# Designing an antibody against the antitoxin EndoAI

How does an antibody grip a surface that mixes acidic side chains, aromatic rings and exposed backbone? Charges and polar groups give up water on binding and need new partners, while rings need close-fitting neighbors. That is the problem at this site on the CopG family transcriptional regulator, or antitoxin EndoAI, from Bacillota.

The target sequence, possibly one domain of the protein, is: MVTLEQKLQQEVIGSCEIAEKEYGCNMTRFLETINRFGIVRTAQEIFRKGRTSDCFNKLVEARVLELTMEATIVKAQYAELFTDEEVNYCYDLLCEKGYY

The starting antibody Fv is: VH: EVQLQESGPSLVKPSQTLSLTCSVTGDDYGYSVVSWIRKFPGNKLEYMGYIKGDGNTFYHPSLKSRISITRDTSKNQYYLQLNSVTTEDTATYYCARGIYPYWGQGTSVTVSS VL: DIVLTQSPATLSVTPGDSVSLSCRASQSVRTRLHWYQQKSHESPRLLIKYASKLISGIPSRFSGSGSGTDFTLSINSVETEDFGMYFCQQLFEEPLTFGGGTKLEIK

In silico complex, binder last:
Amino acid sequence: MVTLEQKLQQEVIGSCEIAEKEYGCNMTRFLETINRFGIVRTAQEIFRKGRTSDCFNKLVEARVLELTMEATIVKAQYAELFTDEEVNYCYDLLCEKGYY
Amino acid sequence: EVQLQESGPSLVKPSQTLSLTCSVTGDDYGYSVVSWIRKFPGNKLEYMGYIKGDGNTFYHPSLKSRISITRDTSKNQYYLQLNSVTTEDTATYYCARGIYPYWGQGTSVTVSS
Amino acid sequence: DIVLTQSPATLSVTPGDSVSLSCRASQSVRTRLHWYQQKSHESPRLLIKYASKLISGIPSRFSGSGSGTDFTLSINSVETEDFGMYFCQQLFEEPLTFGGGTKLEIK
Repeated sequence: MVTLEQKLQQEVIGSCEIAEKEYGCNMTRFLETINRFGIVRTAQEIFRKGRTSDCFNKLVEARVLELTMEATIVKAQYAELFTDEEVNYCYDLLCEKGYY
Repeated sequence: EVQLQESGPSLVKPSQTLSLTCSVTGDDYGYSVVSWIRKFPGNKLEYMGYIKGDGNTFYHPSLKSRISITRDTSKNQYYLQLNSVTTEDTATYYCARGIYPYWGQGTSVTVSS
Repeated sequence: DIVLTQSPATLSVTPGDSVSLSCRASQSVRTRLHWYQQKSHESPRLLIKYASKLISGIPSRFSGSGSGTDFTLSINSVETEDFGMYFCQQLFEEPLTFGGGTKLEIK
């Protein structure tokens, strides 16, 4: 049985692999952090620092924002893993970049 | 300074296909969610659907069998096609950039014999 | 589908009155609820995003509150330009839906 957090983590890792292979992203540090602390804690630290996930700007330029952690987190099925403030941070960022 | 302008026929006969165009200017990125929303007589709003930057679409389930949203990225134009219209499709149709911040002026469409 | 129920359907007031408009969701939308104003012959204008965040350029007499299922748009000291339709919209899950609207009219 896969938990909701594990499902989110698997989806984000899969997107990172695509970003590395097809868009030349360096996701090594991000993936190591996810492996060590899990996706939820990793994401929350990024939000607390006011940052974006690794390679975000390159993925904006390539117009494949669906591959970002931010675009994955805002999906309704994952909303309960985060506070409203955390989800709305991602939503606003994606809207600023024209994804939403 | 994104601007959206809807265009298309103001009168369509029942059973025909309604075709509308949304022309977007002031957005040089070419990466936009474009939504179609309609306002019925009596001020009721319906979110019809949208097309994402990657070309994937979402359609309201009640419209899914007869709606199509497409685009031409070289022209920065977005298209709504609604098949088999009835008088109940009479509405003002809006396109919007994103899911909330920039709406077009709207175009009034009457479905009548 | 998430149903948004706005009340009252019509609210008749004199300029200077303070008013509250209600939007109730059929299930929790957390804070992913927006408020729009639409005047006659105009496109909807976004007033409040995420239940309570005032949009830049919107007068401070407008405010929003609530989370989950119960939301309120407040107008402190209504001005003559405020008359028109007000809609809530949920962005929690697809299909995205609107409330039925509240008409704010002069008494």

Every structure and outcome here is predicted by computer, and none has been measured. Residues are numbered sequentially along each chain, without a standard antibody scheme.

Initially, the light chain mainly faces the target helix carrying Asp84, Asn88, Tyr91 and Asp92, while the heavy chain meets target Arg63, Cys95 and the tail from Gly98 to Tyr100. Each step alters the best design so far, called the incumbent, and is judged against it.

## Light-chain Tyr31 and Gly50

What follows from tyrosine in place of light-chain Thr31 in CDR-L1, with glycine in place of Tyr50 in CDR-L2?

Predicted binding is reduced, and the incumbent stays. Thr31 rests on target Asp84 and hydrogen-bonds to Asn88, while Tyr50 lies against target Asn88, Tyr91 and Asp92 and hydrogen-bonds to the last. The variant cannot be placed reliably. Either crowding at 31 or the missing ring at 50 could be responsible.

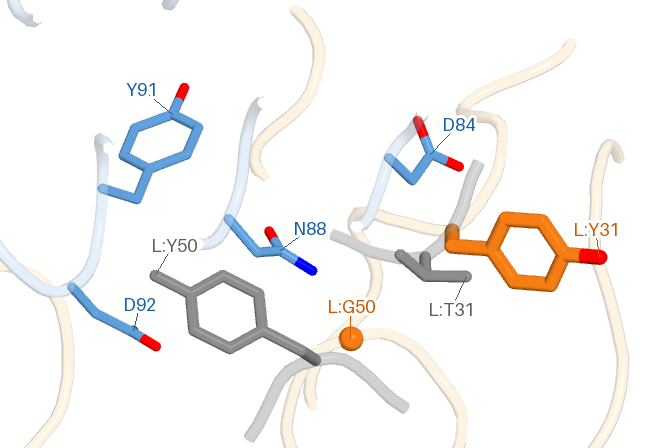
Tyrosine at light-chain 31 and glycine at 50 appear near target Asp84, Asn88, Tyr91 and Asp92, with old side chains gray, new ones orange and target residues blue. Each close-up shows one of several predicted models, with close polar atoms joined by dashes; some don't hold up in repeat predictions, and the text doesn't count them.

## Heavy-chain Arg52

Does arginine in place of heavy-chain Lys52, in CDR-H2, make a difference?

Predicted affinity rises, and this design becomes the incumbent. Arginine keeps lysine's packing on target Tyr99, though not its hydrogen bond. Elsewhere, light-chain Arg30 gains contact with target Ala79, and light-chain Phe92 with Ala76 and Ala79. The flat guanidinium group may suit the tyrosine ring and let the antibody settle more closely.

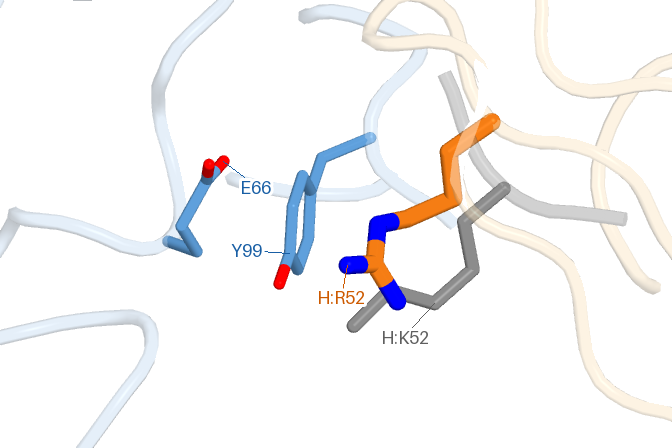
Arginine replaces heavy-chain Lys52 near target Glu66 and Tyr99.

## Heavy-chain Leu99

How does leucine in place of heavy-chain Ile99, in CDR-H3, fare?

Predicted binding is essentially unchanged, so isoleucine stays. Both residues pack on target Tyr100 and share a backbone-to-backbone hydrogen bond with it. Leucine adds contact with target Tyr91, but the light chain's new contacts with the two alanines disappear, which may cancel the gain.

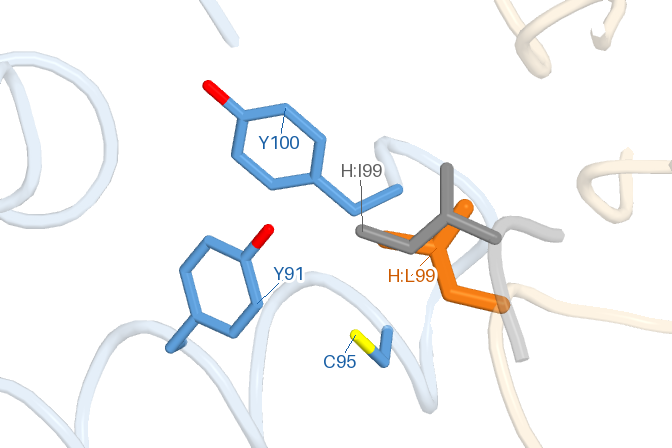
Leucine replaces heavy-chain Ile99 near target Tyr91, Cys95 and Tyr100.

## Heavy-chain Ser54

What is the effect of serine in place of heavy-chain Asp54, in CDR-H2?

The substitution is predicted to be beneficial and is carried forward. Aspartate sits close to another negative charge, target Glu66, whereas serine merely grazes target Arg63. Heavy-chain Arg52 also gains a hydrogen bond to the backbone of target Tyr99. Relief of repulsion is the likely explanation.

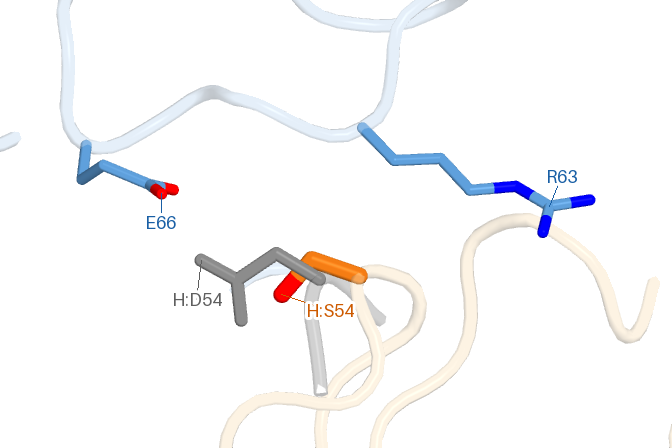
Serine replaces heavy-chain Asp54 near target Arg63 and Glu66.

## Heavy-chain Glu99 and light-chain Gln30

What comes of glutamate in place of heavy-chain Ile99, with glutamine in place of light-chain Arg30 in CDR-L1?

This is a poorer predicted binder, and it is set aside. Glutamate preserves the contacts with target Tyr100 and adds packing on Tyr91 and Cys95. Arg30 packs on target Ala79 and Asp84, forms a salt bridge with Asp84 and hydrogen-bonds to the backbone of Ala79 and Phe82. Glutamine only brushes Ala79 and Asp84. Losing that network probably matters, though a charge among nonpolar neighbors at 99 could also be costly.

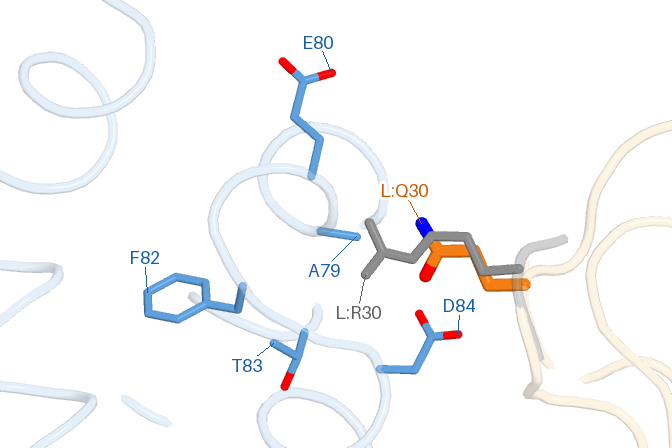
Glutamine replaces light-chain Arg30 beside target Ala79, Phe82 and Asp84.

## Heavy-chain Asp98

How does the design respond to aspartate in place of heavy-chain Gly98, in CDR-H3?

Predicted affinity falls, so glycine is retained. Glycine just reaches target Tyr100, and aspartate makes only glancing contact with target Cys95, Gly98 and Tyr100. These contacts explain little, although the carboxylate may be shedding water without finding a partner.

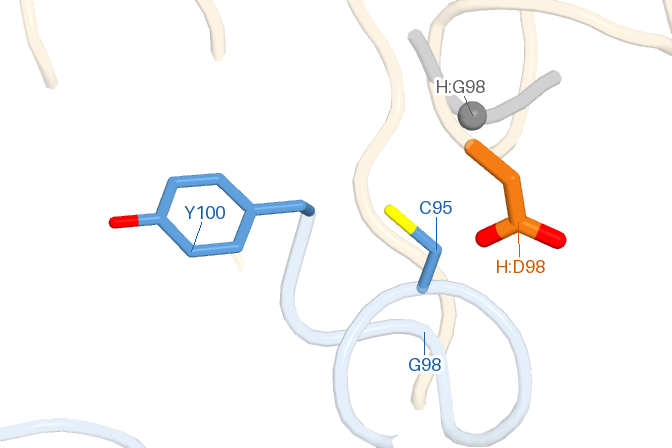
Aspartate replaces heavy-chain Gly98 near target Cys95, Gly98 and Tyr100.

## Light-chain Thr30

What does threonine in place of light-chain Arg30 do?

Predicted binding is greatly reduced, leaving the incumbent in place. The salt bridge and backbone hydrogen bonds vanish, and threonine scarcely meets target Ala79 and Asp84. A short, neutral side chain apparently cannot span the groups that arginine ties together.

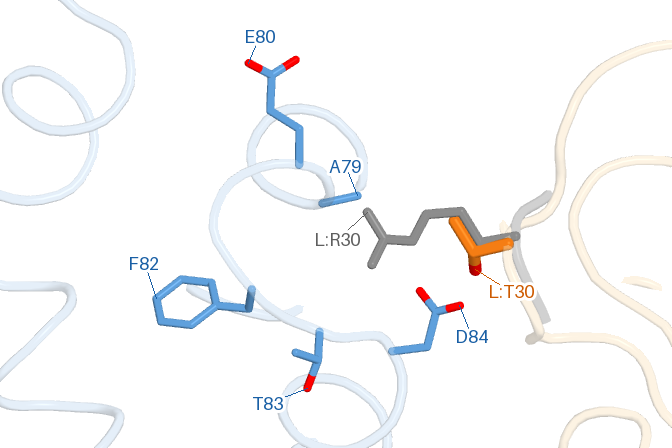
Threonine replaces light-chain Arg30 beside target Ala79, Phe82 and Asp84.

## Heavy-chain Ile52 and light-chain Trp92

What happens with isoleucine in place of heavy-chain Arg52 and tryptophan in place of light-chain Phe92, in CDR-L3?

The pair is predicted to be strongly deleterious and is dropped. In the incumbent, Arg52 holds target Tyr99 and Phe92 covers target Ala76 and Ala79, but the variant yields no dependable pose. Isoleucine cannot donate a side-chain hydrogen bond and tryptophan may be too large, yet their effects cannot be separated.

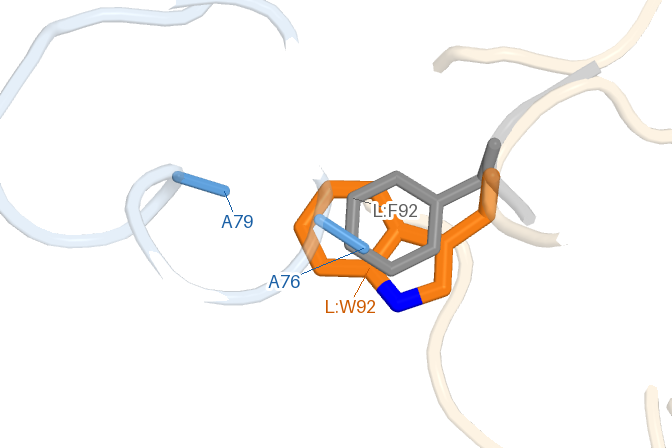
Tryptophan replaces light-chain Phe92 near target Ala76 and Ala79, with the variant laid onto the earlier design's pose.

## Heavy-chain Asp30 and Trp54

Where does aspartate in place of heavy-chain Gly30 in CDR-H1, with tryptophan in place of heavy-chain Ser54, leave the design?

It is a poorer predicted binder, and neither substitution is kept. Both original residues graze target Arg63. Tryptophan packs on it, while aspartate finds no stable contact. Heavy-chain Ile99 gains packing on target Tyr91, but heavy-chain Val33 loses its backbone hydrogen bond with target Gly98. The contacts do not settle the cause, though added acid may be unwelcome near this acidic surface.

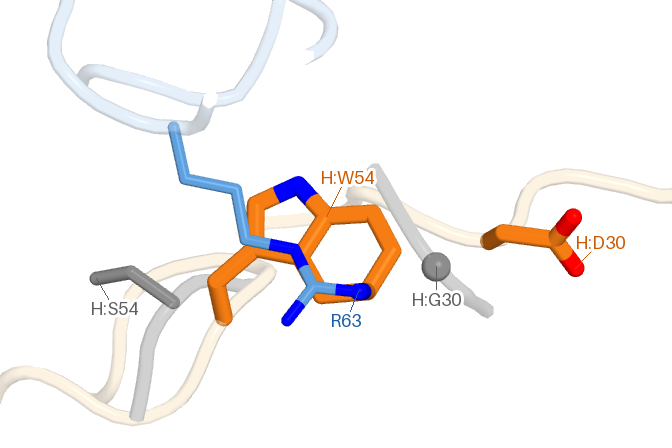
Aspartate at heavy-chain 30 and tryptophan at 54 appear with target Arg63, with the old binder laid onto the new pose.

## Light-chain Ser92

What results from serine in place of light-chain Phe92?

Predicted affinity falls sharply, and phenylalanine stays. With the ring that covers target Ala76 and Ala79 gone, no trustworthy pose emerges. Serine is probably too small and polar for this hydrophobic patch.

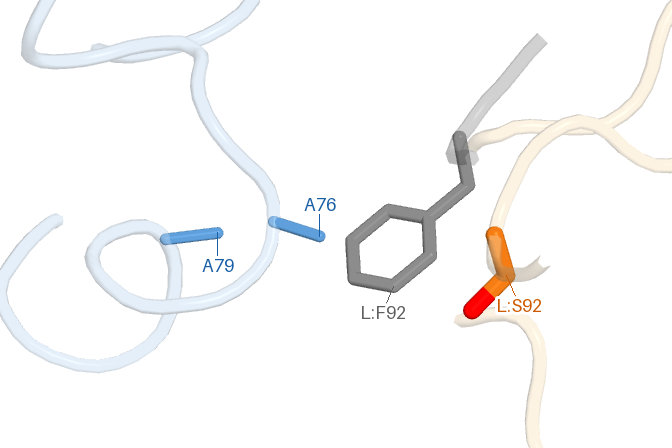
Serine replaces light-chain Phe92 near target Ala76 and Ala79.

## Light-chain Leu92

And leucine in place of light-chain Phe92?

Predicted binding is reduced, though less severely than with serine, and the incumbent stands. Leucine packs on target Ala76 but misses Ala79. Hydrophobicity seems to supply part of what is needed, and the ring's reach the rest.

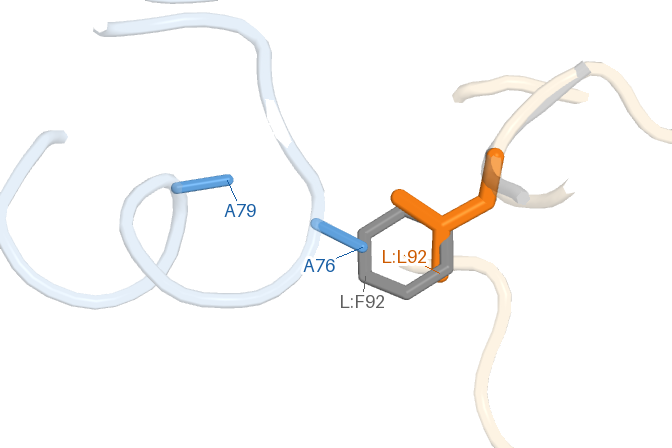
Leucine replaces light-chain Phe92 near target Ala76 and Ala79.

## Heavy-chain Met52

How does methionine in place of heavy-chain Arg52 compare?

It is predicted to be deleterious, so arginine remains. Methionine still lies against target Tyr99 but loses the hydrogen bond to its backbone. Since arginine also outperforms lysine, the guanidinium group itself appears to count, beyond length or charge alone.

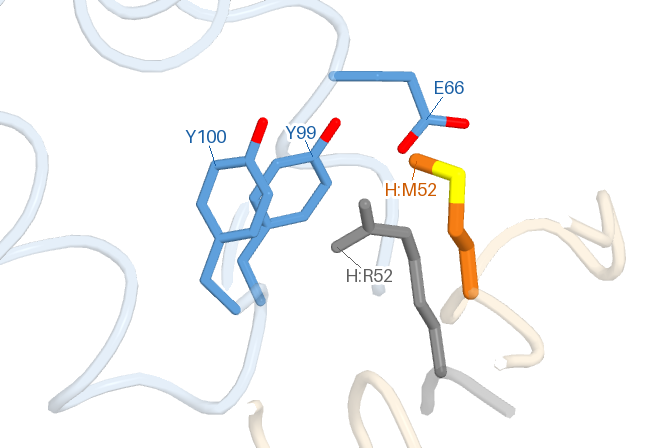
Methionine replaces heavy-chain Arg52 near target Glu66, Tyr99 and Tyr100.

## Light-chain Glu30

What is the consequence of glutamate in place of light-chain Arg30?

The variant is a much poorer predicted binder and is discarded. Arginine's network around target Ala79, Phe82 and Asp84 gives way to an uncertain pose. Glutamate would be expected to repel Asp84 and cannot donate hydrogen bonds to backbone carbonyls.

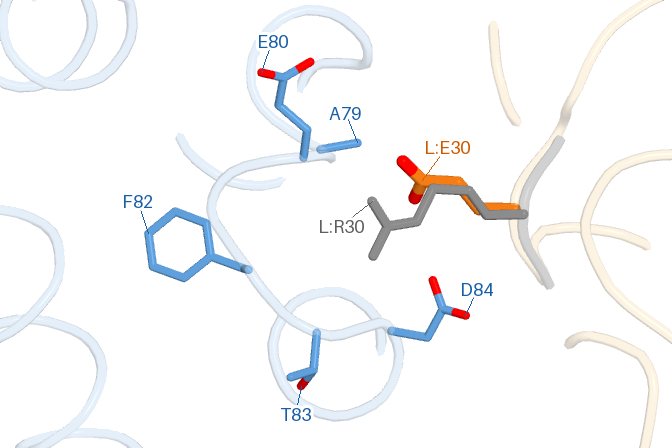
Glutamate replaces light-chain Arg30 near target Ala79, Phe82 and Asp84, with the variant laid onto the earlier design's pose.

## Heavy-chain Tyr98 and light-chain Phe32

What about tyrosine in place of heavy-chain Gly98, with phenylalanine in place of light-chain Arg32 in CDR-L1?

Predicted affinity drops steeply, and the incumbent holds. Tyrosine packs on target Tyr100, and heavy-chain Ile99 gains contact with target Tyr91. However, phenylalanine trades Arg32's hydrogen bond to the target Val74 backbone and its packing on Tyr91 for contact with Val87. Light-chain Thr31 switches its hydrogen bond from target Asn88 to Asp84, and light-chain Arg30 and Phe92 lose target Ala79. This suggests a disturbed light-chain grip, though either substitution could cause it.

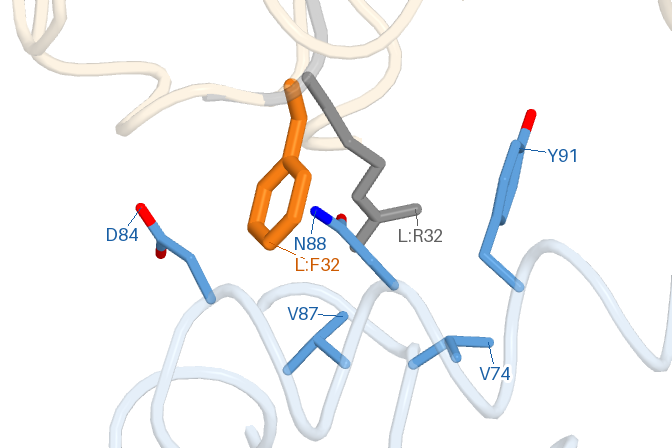
Phenylalanine replaces light-chain Arg32 near target Val74, Val87 and Tyr91.

## Light-chain Asn30

How does asparagine in place of light-chain Arg30 perform?

It is predicted to be highly deleterious, and arginine is kept. Asparagine packs on and hydrogen-bonds to target Asp84, but the salt bridge and the bonds to the Ala79 and Phe82 backbone are gone. Heavy-chain Tyr29 gains contacts with target Glu96 and Lys97, while heavy-chain Tyr100 loses its hydrogen bond to target Asp92. A neutral bond to Asp84 seems a poor exchange for arginine's charge and reach.

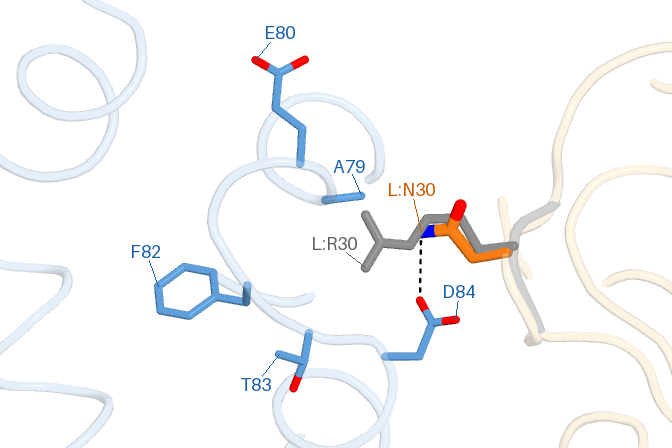
Asparagine replaces light-chain Arg30 beside target Ala79, Phe82 and Asp84.

## Heavy-chain Arg29 and Lys30

What follows from arginine in place of heavy-chain Tyr29 and lysine in place of heavy-chain Gly30, both in CDR-H1?

Predicted binding is improved, making this the incumbent. The old residues only skim target Arg63. Arg29 instead packs on target Glu96 and hydrogen-bonds to the backbone of Cys95 and Glu96, at a helix end where carbonyls tend to be exposed. Lys30 makes no lasting contact, and heavy-chain Val33 loses its backbone bond with target Gly98. Arginine's bonds and the added positive charge may both help, but neither substitution is tested alone.

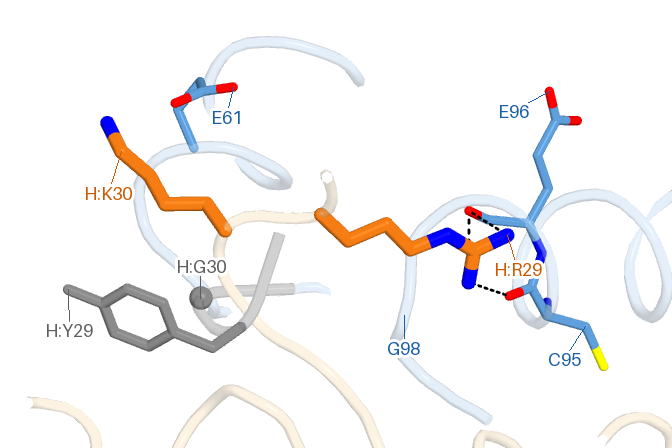
Arginine at heavy-chain 29 and lysine at 30 appear with target Glu61, Cys95, Glu96 and Gly98, with the old binder laid onto the new pose.

## The resulting design

The best design overall carries heavy-chain Arg29, Lys30, Arg52 and Ser54, with the original light chain. It is a far better predicted binder than the start, although its modelled interface is only moderately confident.

Its sequence is: VH: EVQLQESGPSLVKPSQTLSLTCSVTGDDRKYSVVSWIRKFPGNKLEYMGYIRGSGNTFYHPSLKSRISITRDTSKNQYYLQLNSVTTEDTATYYCARGIYPYWGQGTSVTVSS VL: DIVLTQSPATLSVTPGDSVSLSCRASQSVRTRLHWYQQKSHESPRLLIKYASKLISGIPSRFSGSGSGTDFTLSINSVETEDFGMYFCQQLFEEPLTFGGGTKLEIK

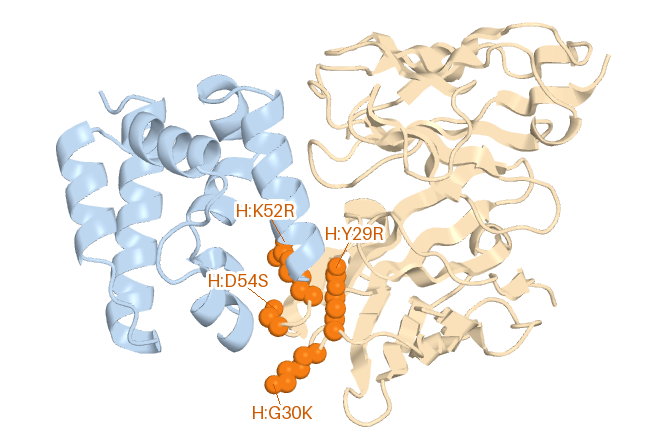
The whole final complex shows the target in pale blue and the binder in pale orange, with side chains that differ from the start as orange spheres.

## What this target wants

The predictions favor arginine where it can reach target backbone: at light-chain 30, which also pairs with target Asp84, and at heavy-chain 52, against target Tyr99. Paired substitutions give less direct support to arginine at heavy-chain 29 and light-chain 32, and to light-chain Thr31 and Tyr50 along the central helix.

They also favor phenylalanine at light-chain 92, covering both target alanines, and isoleucine or leucine at heavy-chain 99, against target Tyr100. A small neutral residue suits heavy-chain 54, and glycine is the best tested choice at heavy-chain 98.

They argue against acidic side chains near target Glu66 or Asp84 or at heavy-chain 98, shorter neutral residues at light-chain 30, and smaller side chains at light-chain 92. Extra packing does not reliably raise predicted affinity when established contacts are lost along the way.